How do you get a protein to grip a surface where charges of both signs sit beside small greasy patches? Burying a charge costs it its water, so a binder has to offer something in return while also fitting the nonpolar groups next door. That was the problem posed by our target, a STAS domain-containing protein from a Calditrichota bacterium, and the binder was a nanobody. All the structures and binding effects here were computed, and none was measured.

The target sequence: MEFSYHQTGEVVQVKICGEVGQENIPELMKQMRLLLTKDFREVVFDLTEVPGITSAMIGKFLMFYKNTAARGIRMRIKGVNKGIYGYFQTLRINELFPVEP

The starting nanobody: QVQLVESGGGLVQAGGSLRLSCAASGSVFSIFYMGWYRQAPGKERELVAAIFPEDGDTYYADSVKGRFTISRDNAKNTVYLQMNSLKPEDTAVYYCAAKLRTERLPYWGQGTQVTVSS

The two are predicted to dock like this:
Amino acid sequence: MEFSYHQTGEVVQVKICGEVGQENIPELMKQMRLLLTKDFREVVFDLTEVPGITSAMIGKFLMFYKNTAARGIRMRIKGVNKGIYGYFQTLRINELFPVEP
Amino acid sequence: QVQLVESGGGLVQAGGSLRLSCAASGSVFSIFYMGWYRQAPGKERELVAAIFPEDGDTYYADSVKGRFTISRDNAKNTVYLQMNSLKPEDTAVYYCAAKLRTERLPYWGQGTQVTVSS
Repeated sequence: MEFSYHQTGEVVQVKICGEVGQENIPELMKQMRLLLTKDFREVVFDLTEVPGITSAMIGKFLMFYKNTAARGIRMRIKGVNKGIYGYFQTLRINELFPVEP
Repeated sequence: QVQLVESGGGLVQAGGSLRLSCAASGSVFSIFYMGWYRQAPGKERELVAAIFPEDGDTYYADSVKGRFTISRDNAKNTVYLQMNSLKPEDTAVYYCAAKLRTERLPYWGQGTQVTVSS
């Protein structure tokens, strides 16, 4: 798993690349915590290079959403493939924050 | 509201050590992180080290890893930055920062000067 970010003004773009398994969750949580130390009003996760996502990973995005919402920060996800998009819809995640292919 | 008071800056020879302190007061119960930033003349302020009170986890900028250590005295809401093997490029004003769990922006101290002579 690769995790990188780029900030333009008040928007942080976060790119996640590669397979994300159970072993990557501690690193993801550390990177998400580091994001919350930064000054921004919107975060956009780019999952274009993520082939699949686990329920545990979705849970971490939900925890992060709660943290950003508590701070008045907007969150959205883009670049999801058909399988991931369907998974988000089935769990009704797209009703909490925007999820786009 | 959080108030932050730094101390421990000064002039030191290259290869030497300094210990900075930052005491927090006010609404300290919900601190998400405390940390140290530095700003050299003409440079942007950069995060050097942070500590997260919830579990004691730490972060270090690559430029200081292995040389600097952040620690926290929970009872006194004080963080320390032990700076070893100091280099001239470590010369900067060092700022203590604290961010509450529900706030987007941190509170800042007034800064303490660190000068490393060659």

Residues are numbered sequentially along each chain, without an antibody numbering scheme. In the starting model, the binder's CDR1 and CDR2 loops met a target helix carrying Arg33, Leu34, Leu36 and Thr37. CDR3 reached the target loop from Lys38 to Arg41, along with Arg71 and Ile73. A script chose the substitutions, and each design was compared with the best so far, the current lead.

## Design 1: Arg104Tyr

Once Arg104Tyr was in the sequence, predicted affinity was far lower. Arg104, in the binder's CDR3, had formed a salt bridge with target Asp39 and rested against Ile73 and Arg41, despite sharing the latter's charge. With tyrosine, no reliable binding arrangement emerged. Losing the flexible, positive side chain probably cost more than relieving the repulsion could repay.

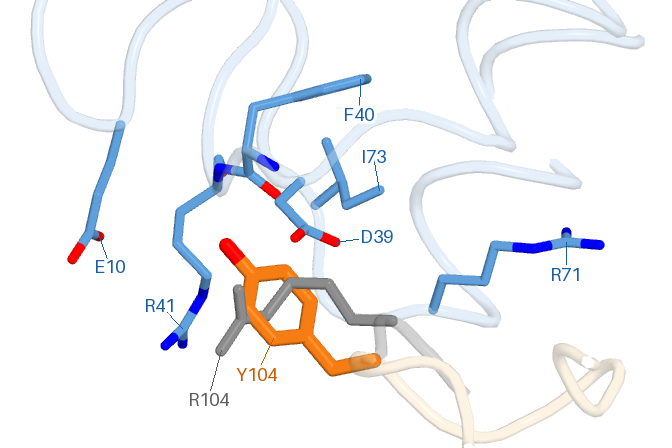
Arg104Tyr near target Asp39, Arg41 and Ile73, with the old side chain gray, the new one orange and target residues blue. These views use one predicted model apiece and draw its polar contacts as dashes; a bond that most other predictions lack is treated as absent in the text.

## Design 2: Tyr33Phe

Upon Tyr33Phe, the modelled complex formed about as readily. This CDR1 residue of the binder leaned on target Thr37 both before and after, which suggests that the ring made the contact and the hydroxyl added little. The starting nanobody remained the current lead.

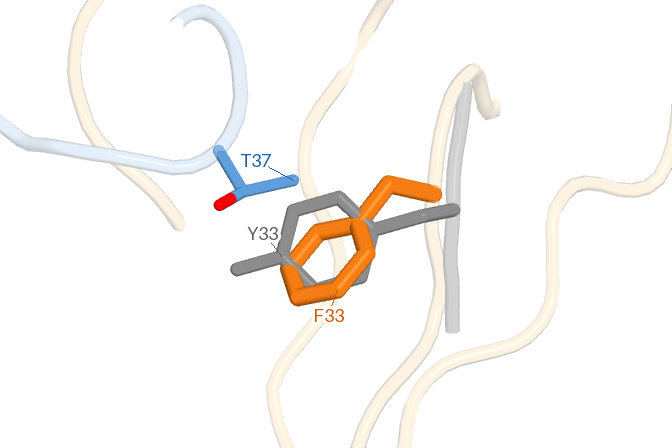
Tyr33Phe beside target Thr37.

## Design 3: Phe52Tyr

Computed against the current lead, Phe52Tyr was strongly negative for binding. The binder's Phe52, in CDR2, had lain against target Arg33 and Thr37, whereas the tyrosine version could not be placed with confidence. Perhaps this spot had no room for a hydroxyl, or no partner to replace its water.

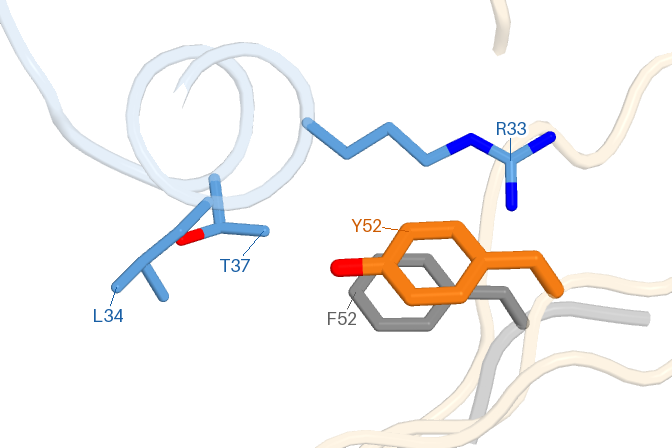
Phe52Tyr with target Arg33, Leu34 and Thr37.

## Design 4: Asp55Asn

The interface after Asp55Asn was predicted to be less stable. Asp55 in the binder's CDR2 had made a salt bridge to target Arg33, and without it the docking became uncertain. Asparagine has nearly the same shape as aspartate, so the missing charge was the likely cause.

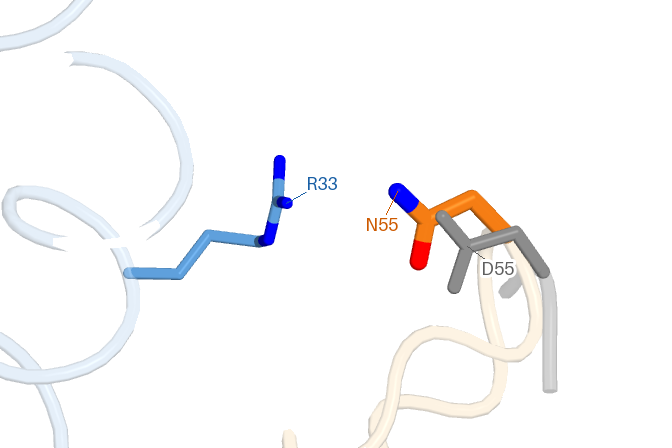
Asp55Asn beside target Arg33.

## Design 5: Tyr59Ser

For Tyr59Ser, the calculation gave weaker binding. The binder's Tyr59, at the edge of CDR2, had covered target Leu34, and the serine variant found no dependable fit. Serine keeps a hydroxyl but is presumably too short and polar to shelter a leucine.

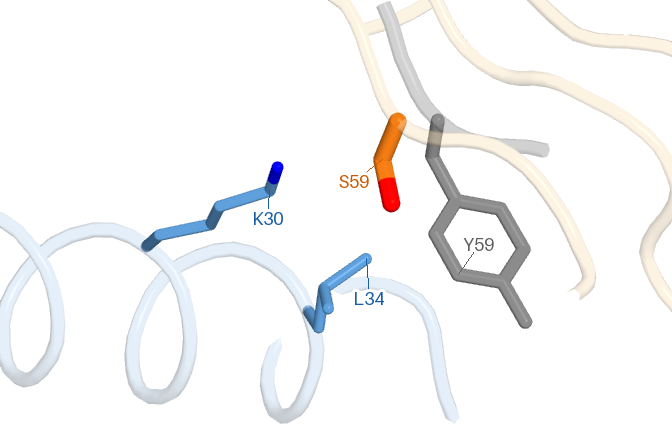
Tyr59Ser near target Lys30 and Leu34.

## Design 6: Leu100Met

When the binder carried Leu100Met, its predicted affinity held roughly steady. Leu100, in CDR3, had only grazed target Arg71, and methionine made no lasting contact. With so little at stake, one nonpolar side chain seemed to serve as well as another. The current lead was unchanged.

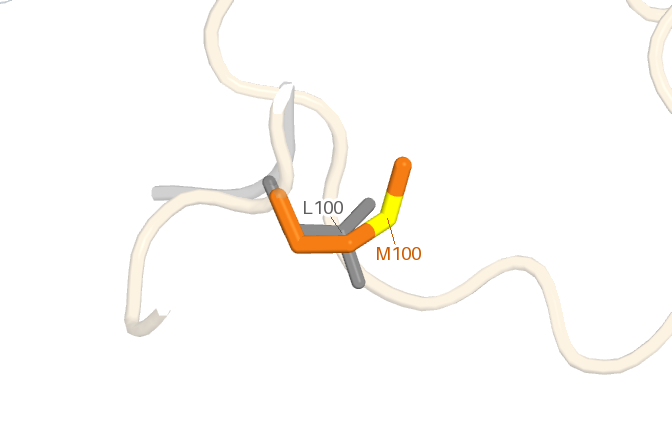
Leu100Met, with no target residue close enough to draw.

## Design 7: Arg101Leu

With Arg101Leu in place, computed affinity was lower. The binder's Arg101, in CDR3, had hydrogen-bonded to target Arg71 through its backbone, and the leucine variant had no well-defined position on the target. Leucine has the same backbone atoms, so that contact alone doesn't explain the loss. A greasy side chain may have suited this part of the loop poorly.

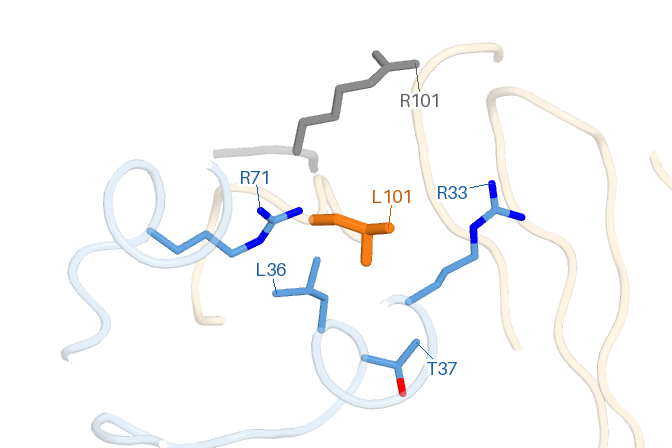
Arg101Leu laid onto the earlier design's pose, with target Arg33, Leu36, Thr37 and Arg71.

## Design 8: Phe32Tyr

Upon Phe32Tyr, the complex was predicted to form less readily. Phe32 in the binder's CDR1 had nestled against target Arg33 and Leu36, but with tyrosine the placement was unreliable. As at position 52, a polar tip on the ring may have been hard to accommodate.

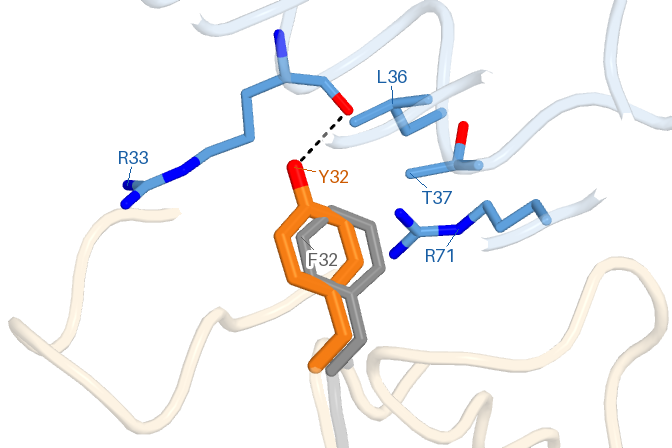
Phe32Tyr with target Arg33, Leu36, Thr37 and Arg71.

## Design 9: Arg104His

Set against the current lead, Arg104His came out negative for computed binding, though less severely than tyrosine had. The model again failed to settle on an arrangement. Histidine is shorter than arginine and mostly neutral, so it probably could not reproduce the salt bridge to target Asp39 or the reach to Ile73.

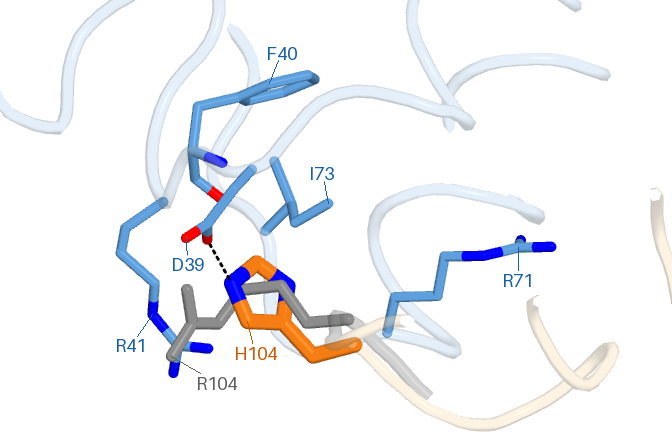
Arg104His near target Asp39, Arg41 and Ile73.

## Design 10: Phe32Gly

After Phe32Gly, the modelled interface was much less stable. Glycine left no side chain to meet target Arg33 and Leu36, and no convincing complex emerged. It also makes a loop floppier. Since tyrosine had cost less, the ring itself appeared to matter at this binder position.

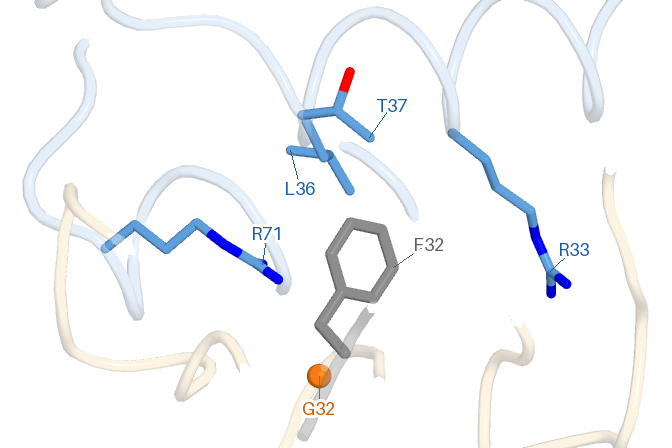
Phe32Gly with target Arg33, Leu36, Thr37 and Arg71.

## Design 11: Phe52Leu

The prediction for Phe52Leu was far weaker binding. The binder lost the ring that had met target Arg33 and Thr37, and its docking became doubtful. Leucine is nonpolar too, so greasiness alone seemed insufficient. A flat aromatic face can lie along an arginine in a way that a branched chain cannot.

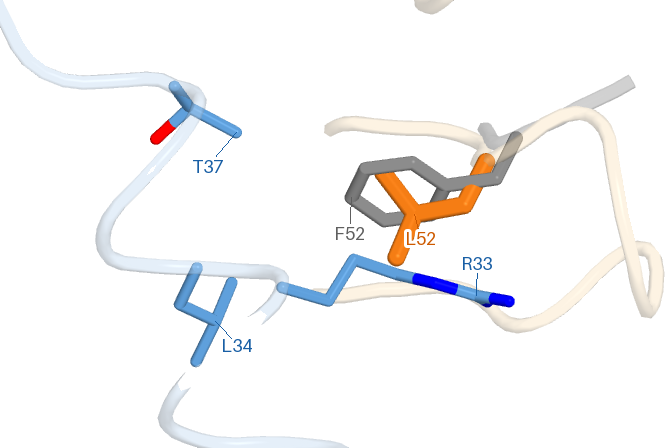
Leucine from Phe52Leu laid onto the earlier design's pose, with target Arg33, Leu34 and Thr37.

## Design 12: Asp55Thr

When the binder carried Asp55Thr, its expected affinity fell. Threonine could not supply the salt bridge to target Arg33, and the bound arrangement was again uncertain. Both neutral, polar replacements had now fallen short, which pointed to a need for the negative charge.

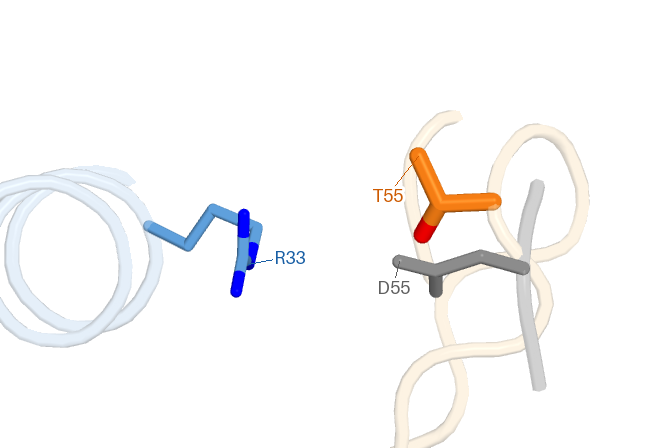
Asp55Thr beside target Arg33.

## Design 13: Pro106Lys

Once Pro106Lys was introduced, predicted affinity was far higher. Pro106, late in the binder's CDR3, had made no consistent contact. Lysine hydrogen-bonded to the backbone of target Thr37, lay against Asp39 and formed a salt bridge with it. Its own backbone also hydrogen-bonded to Asp39, and here you should remember that proline has no backbone NH to donate.

The neighbours changed too: binder Lys99 gained a salt bridge to Asp39, while Arg104 traded Asp39 for target Glu10. The gain could have come from the new side chain, the freed backbone or this rearrangement. This design became the current lead.

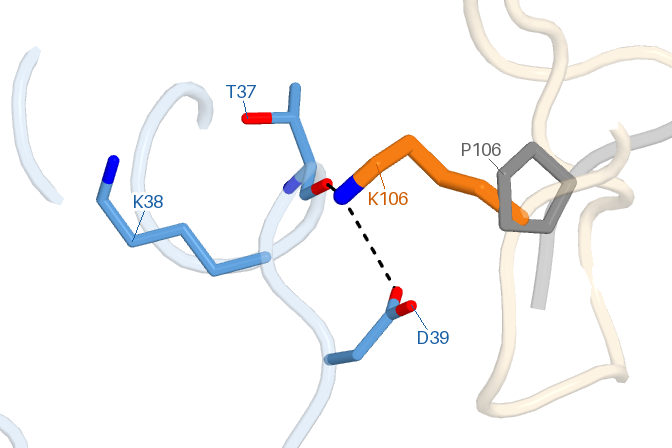
Pro106Lys with target Thr37, Lys38 and Asp39.

## Design 14: Phe29Ser

Upon Phe29Ser, the modelled complex formed more readily. Neither residue at this CDR1 position kept contact with the target, so direct contacts don't explain the gain. Elsewhere, the backbone of binder Glu103 picked up a hydrogen bond to target Arg71, hinting at an indirect shift in the loops. Ser29 joined Lys106 in the current lead.

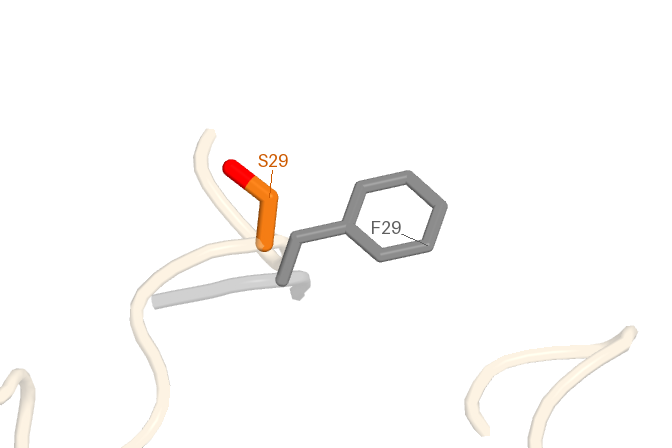
Phe29Ser, with no target residue near enough to show.

## Design 15: Phe52Asp

Compared with the current lead, Phe52Asp was heavily negative for predicted binding. The ring against target Arg33 and Thr37 was gone, and the model gave no trustworthy complex. An acid might seem a natural partner for Arg33, but binder Asp55 and Asp57 were already nearby. Aspartate probably crowded like charges while giving up the ring's surface.

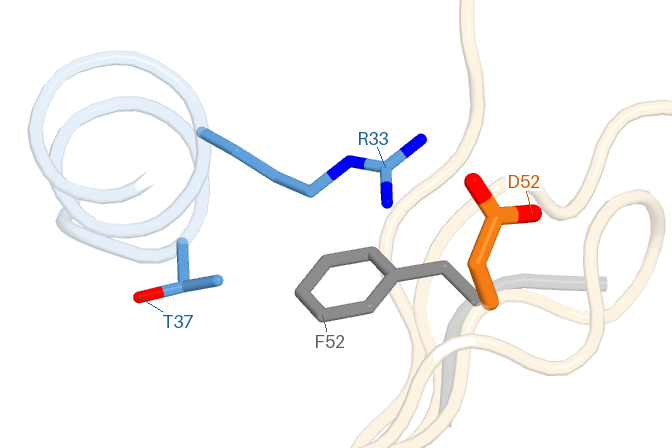
Phe52Asp laid onto the earlier design's pose, with target Arg33 and Thr37.

## Design 16: Glu103Trp

The computed interface after Glu103Trp was less stable. The backbone of Glu103, in the binder's CDR3, had hydrogen-bonded to target Arg71, whereas tryptophan merely brushed that residue. Binder Lys99 gained contact with target Thr37, but Arg104 lost touch with target Phe40. The bulky ring may have nudged the loop out of place, and losing a negative charge near Arg71 may also have hurt.

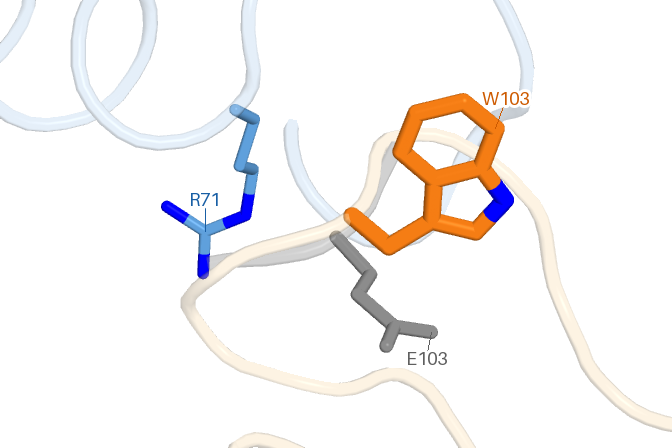
Glu103Trp beside target Arg71.

## Design 17: Arg101Asn

For Arg101Asn, the calculation gave tighter binding. Asparagine kept the backbone hydrogen bond to target Arg71. Meanwhile, binder Glu54 gained a salt bridge to target Arg33, and binder Phe32 regained its contact there. Removing a positive charge near the target's arginines may have helped, but leucine had removed it too and fared worse, albeit in an earlier lead. The small, polar character of asparagine therefore probably mattered. Asn101 was carried into the current lead.

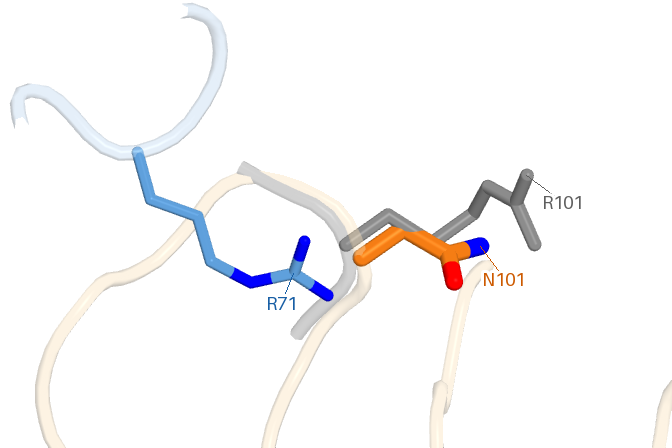
Arg101Asn beside target Arg71.

## Design 18: Phe52Leu

When the updated binder carried Phe52Leu, its predicted affinity fell steeply, as it had before. With leucine replacing the ring against target Arg33 and Thr37, no secure placement was found. The gains made elsewhere apparently could not cover for this phenylalanine.

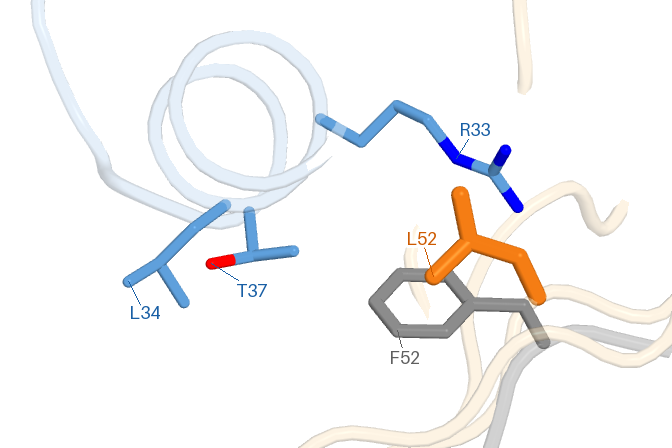
Phe52Leu with target Arg33, Leu34 and Thr37.

## Design 19: Lys106Thr

With Lys106Thr in the sequence, computed affinity was essentially unchanged. Threonine kept the backbone hydrogen bond to target Asp39 and replaced the salt bridge with a side-chain hydrogen bond. The bond to the backbone of target Thr37 was lost here, but binder Lys99 picked one up.

So a positive charge at 106 seemed dispensable, and the earlier gain may have owed more to replacing proline with a residue able to hydrogen-bond to Asp39. The current lead kept its lysine.

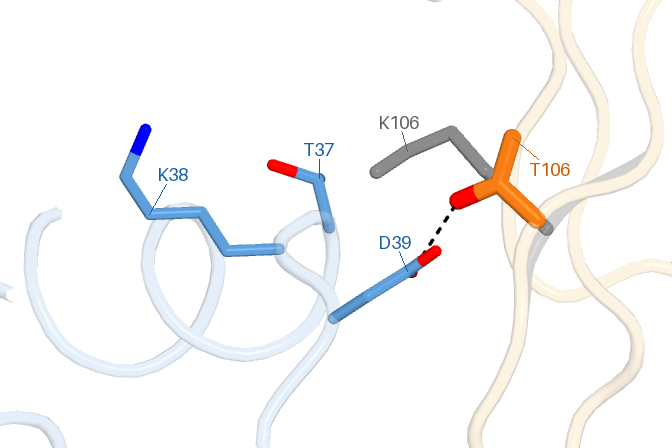
Lys106Thr with target Thr37, Lys38 and Asp39.

## What the target asked of a binder

The best design overall was Phe29Ser/Arg101Asn/Pro106Lys. It was predicted to bind far better than the starting nanobody, with a confidently modelled interface.

Its sequence: QVQLVESGGGLVQAGGSLRLSCAASGSVSSIFYMGWYRQAPGKERELVAAIFPEDGDTYYADSVKGRFTISRDNAKNTVYLQMNSLKPEDTAVYYCAAKLNTERLKYWGQGTQVTVSS

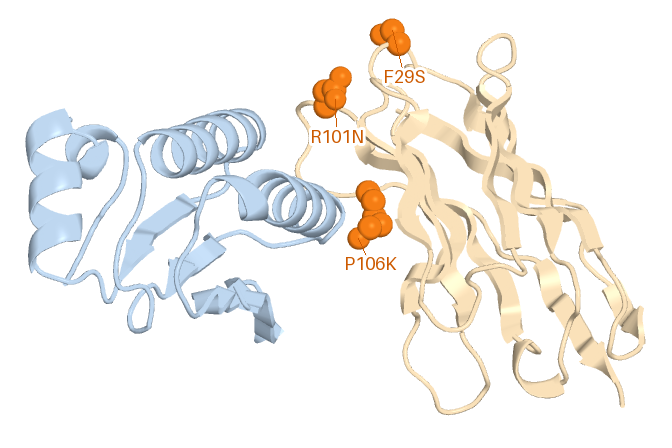
The whole final complex, with the target pale blue, the binder pale orange and the side chains that differ from the start as orange spheres.

Along the target helix, the predictions favored aromatic rings with acids beside them. Binder positions 32 and 52 did best as phenylalanine, and 52 tolerated none of the replacements tried. Position 33 accepted tyrosine or phenylalanine against target Thr37, while Tyr59 covered target Leu34. Binder Glu54, Asp55 and Asp57 surrounded target Arg33, although only Asp55 was tested by substitution.

At the target loop, the predictions favored hydrogen-bond donors. Binder Lys99 engaged the target's backbone and Asp39, Leu105 rested on Asp39, and position 106 worked as lysine or threonine. Position 104 preferred a long, positive arginine, which ended up paired with target Glu10 and against Phe40, Arg41 and Ile73. Target Arg71 was held by the backbones of binder residues 101 and 103, best as asparagine and glutamate. Away from direct contact, serine was favored at 29.

The predictions argued against adding hydroxyls to Phe32 or Phe52, shrinking the rings at 32, 52 or 59, and neutralizing Asp55. In CDR3, they disfavored leucine at 101, tryptophan at 103, tyrosine or histidine at 104, and proline at 106.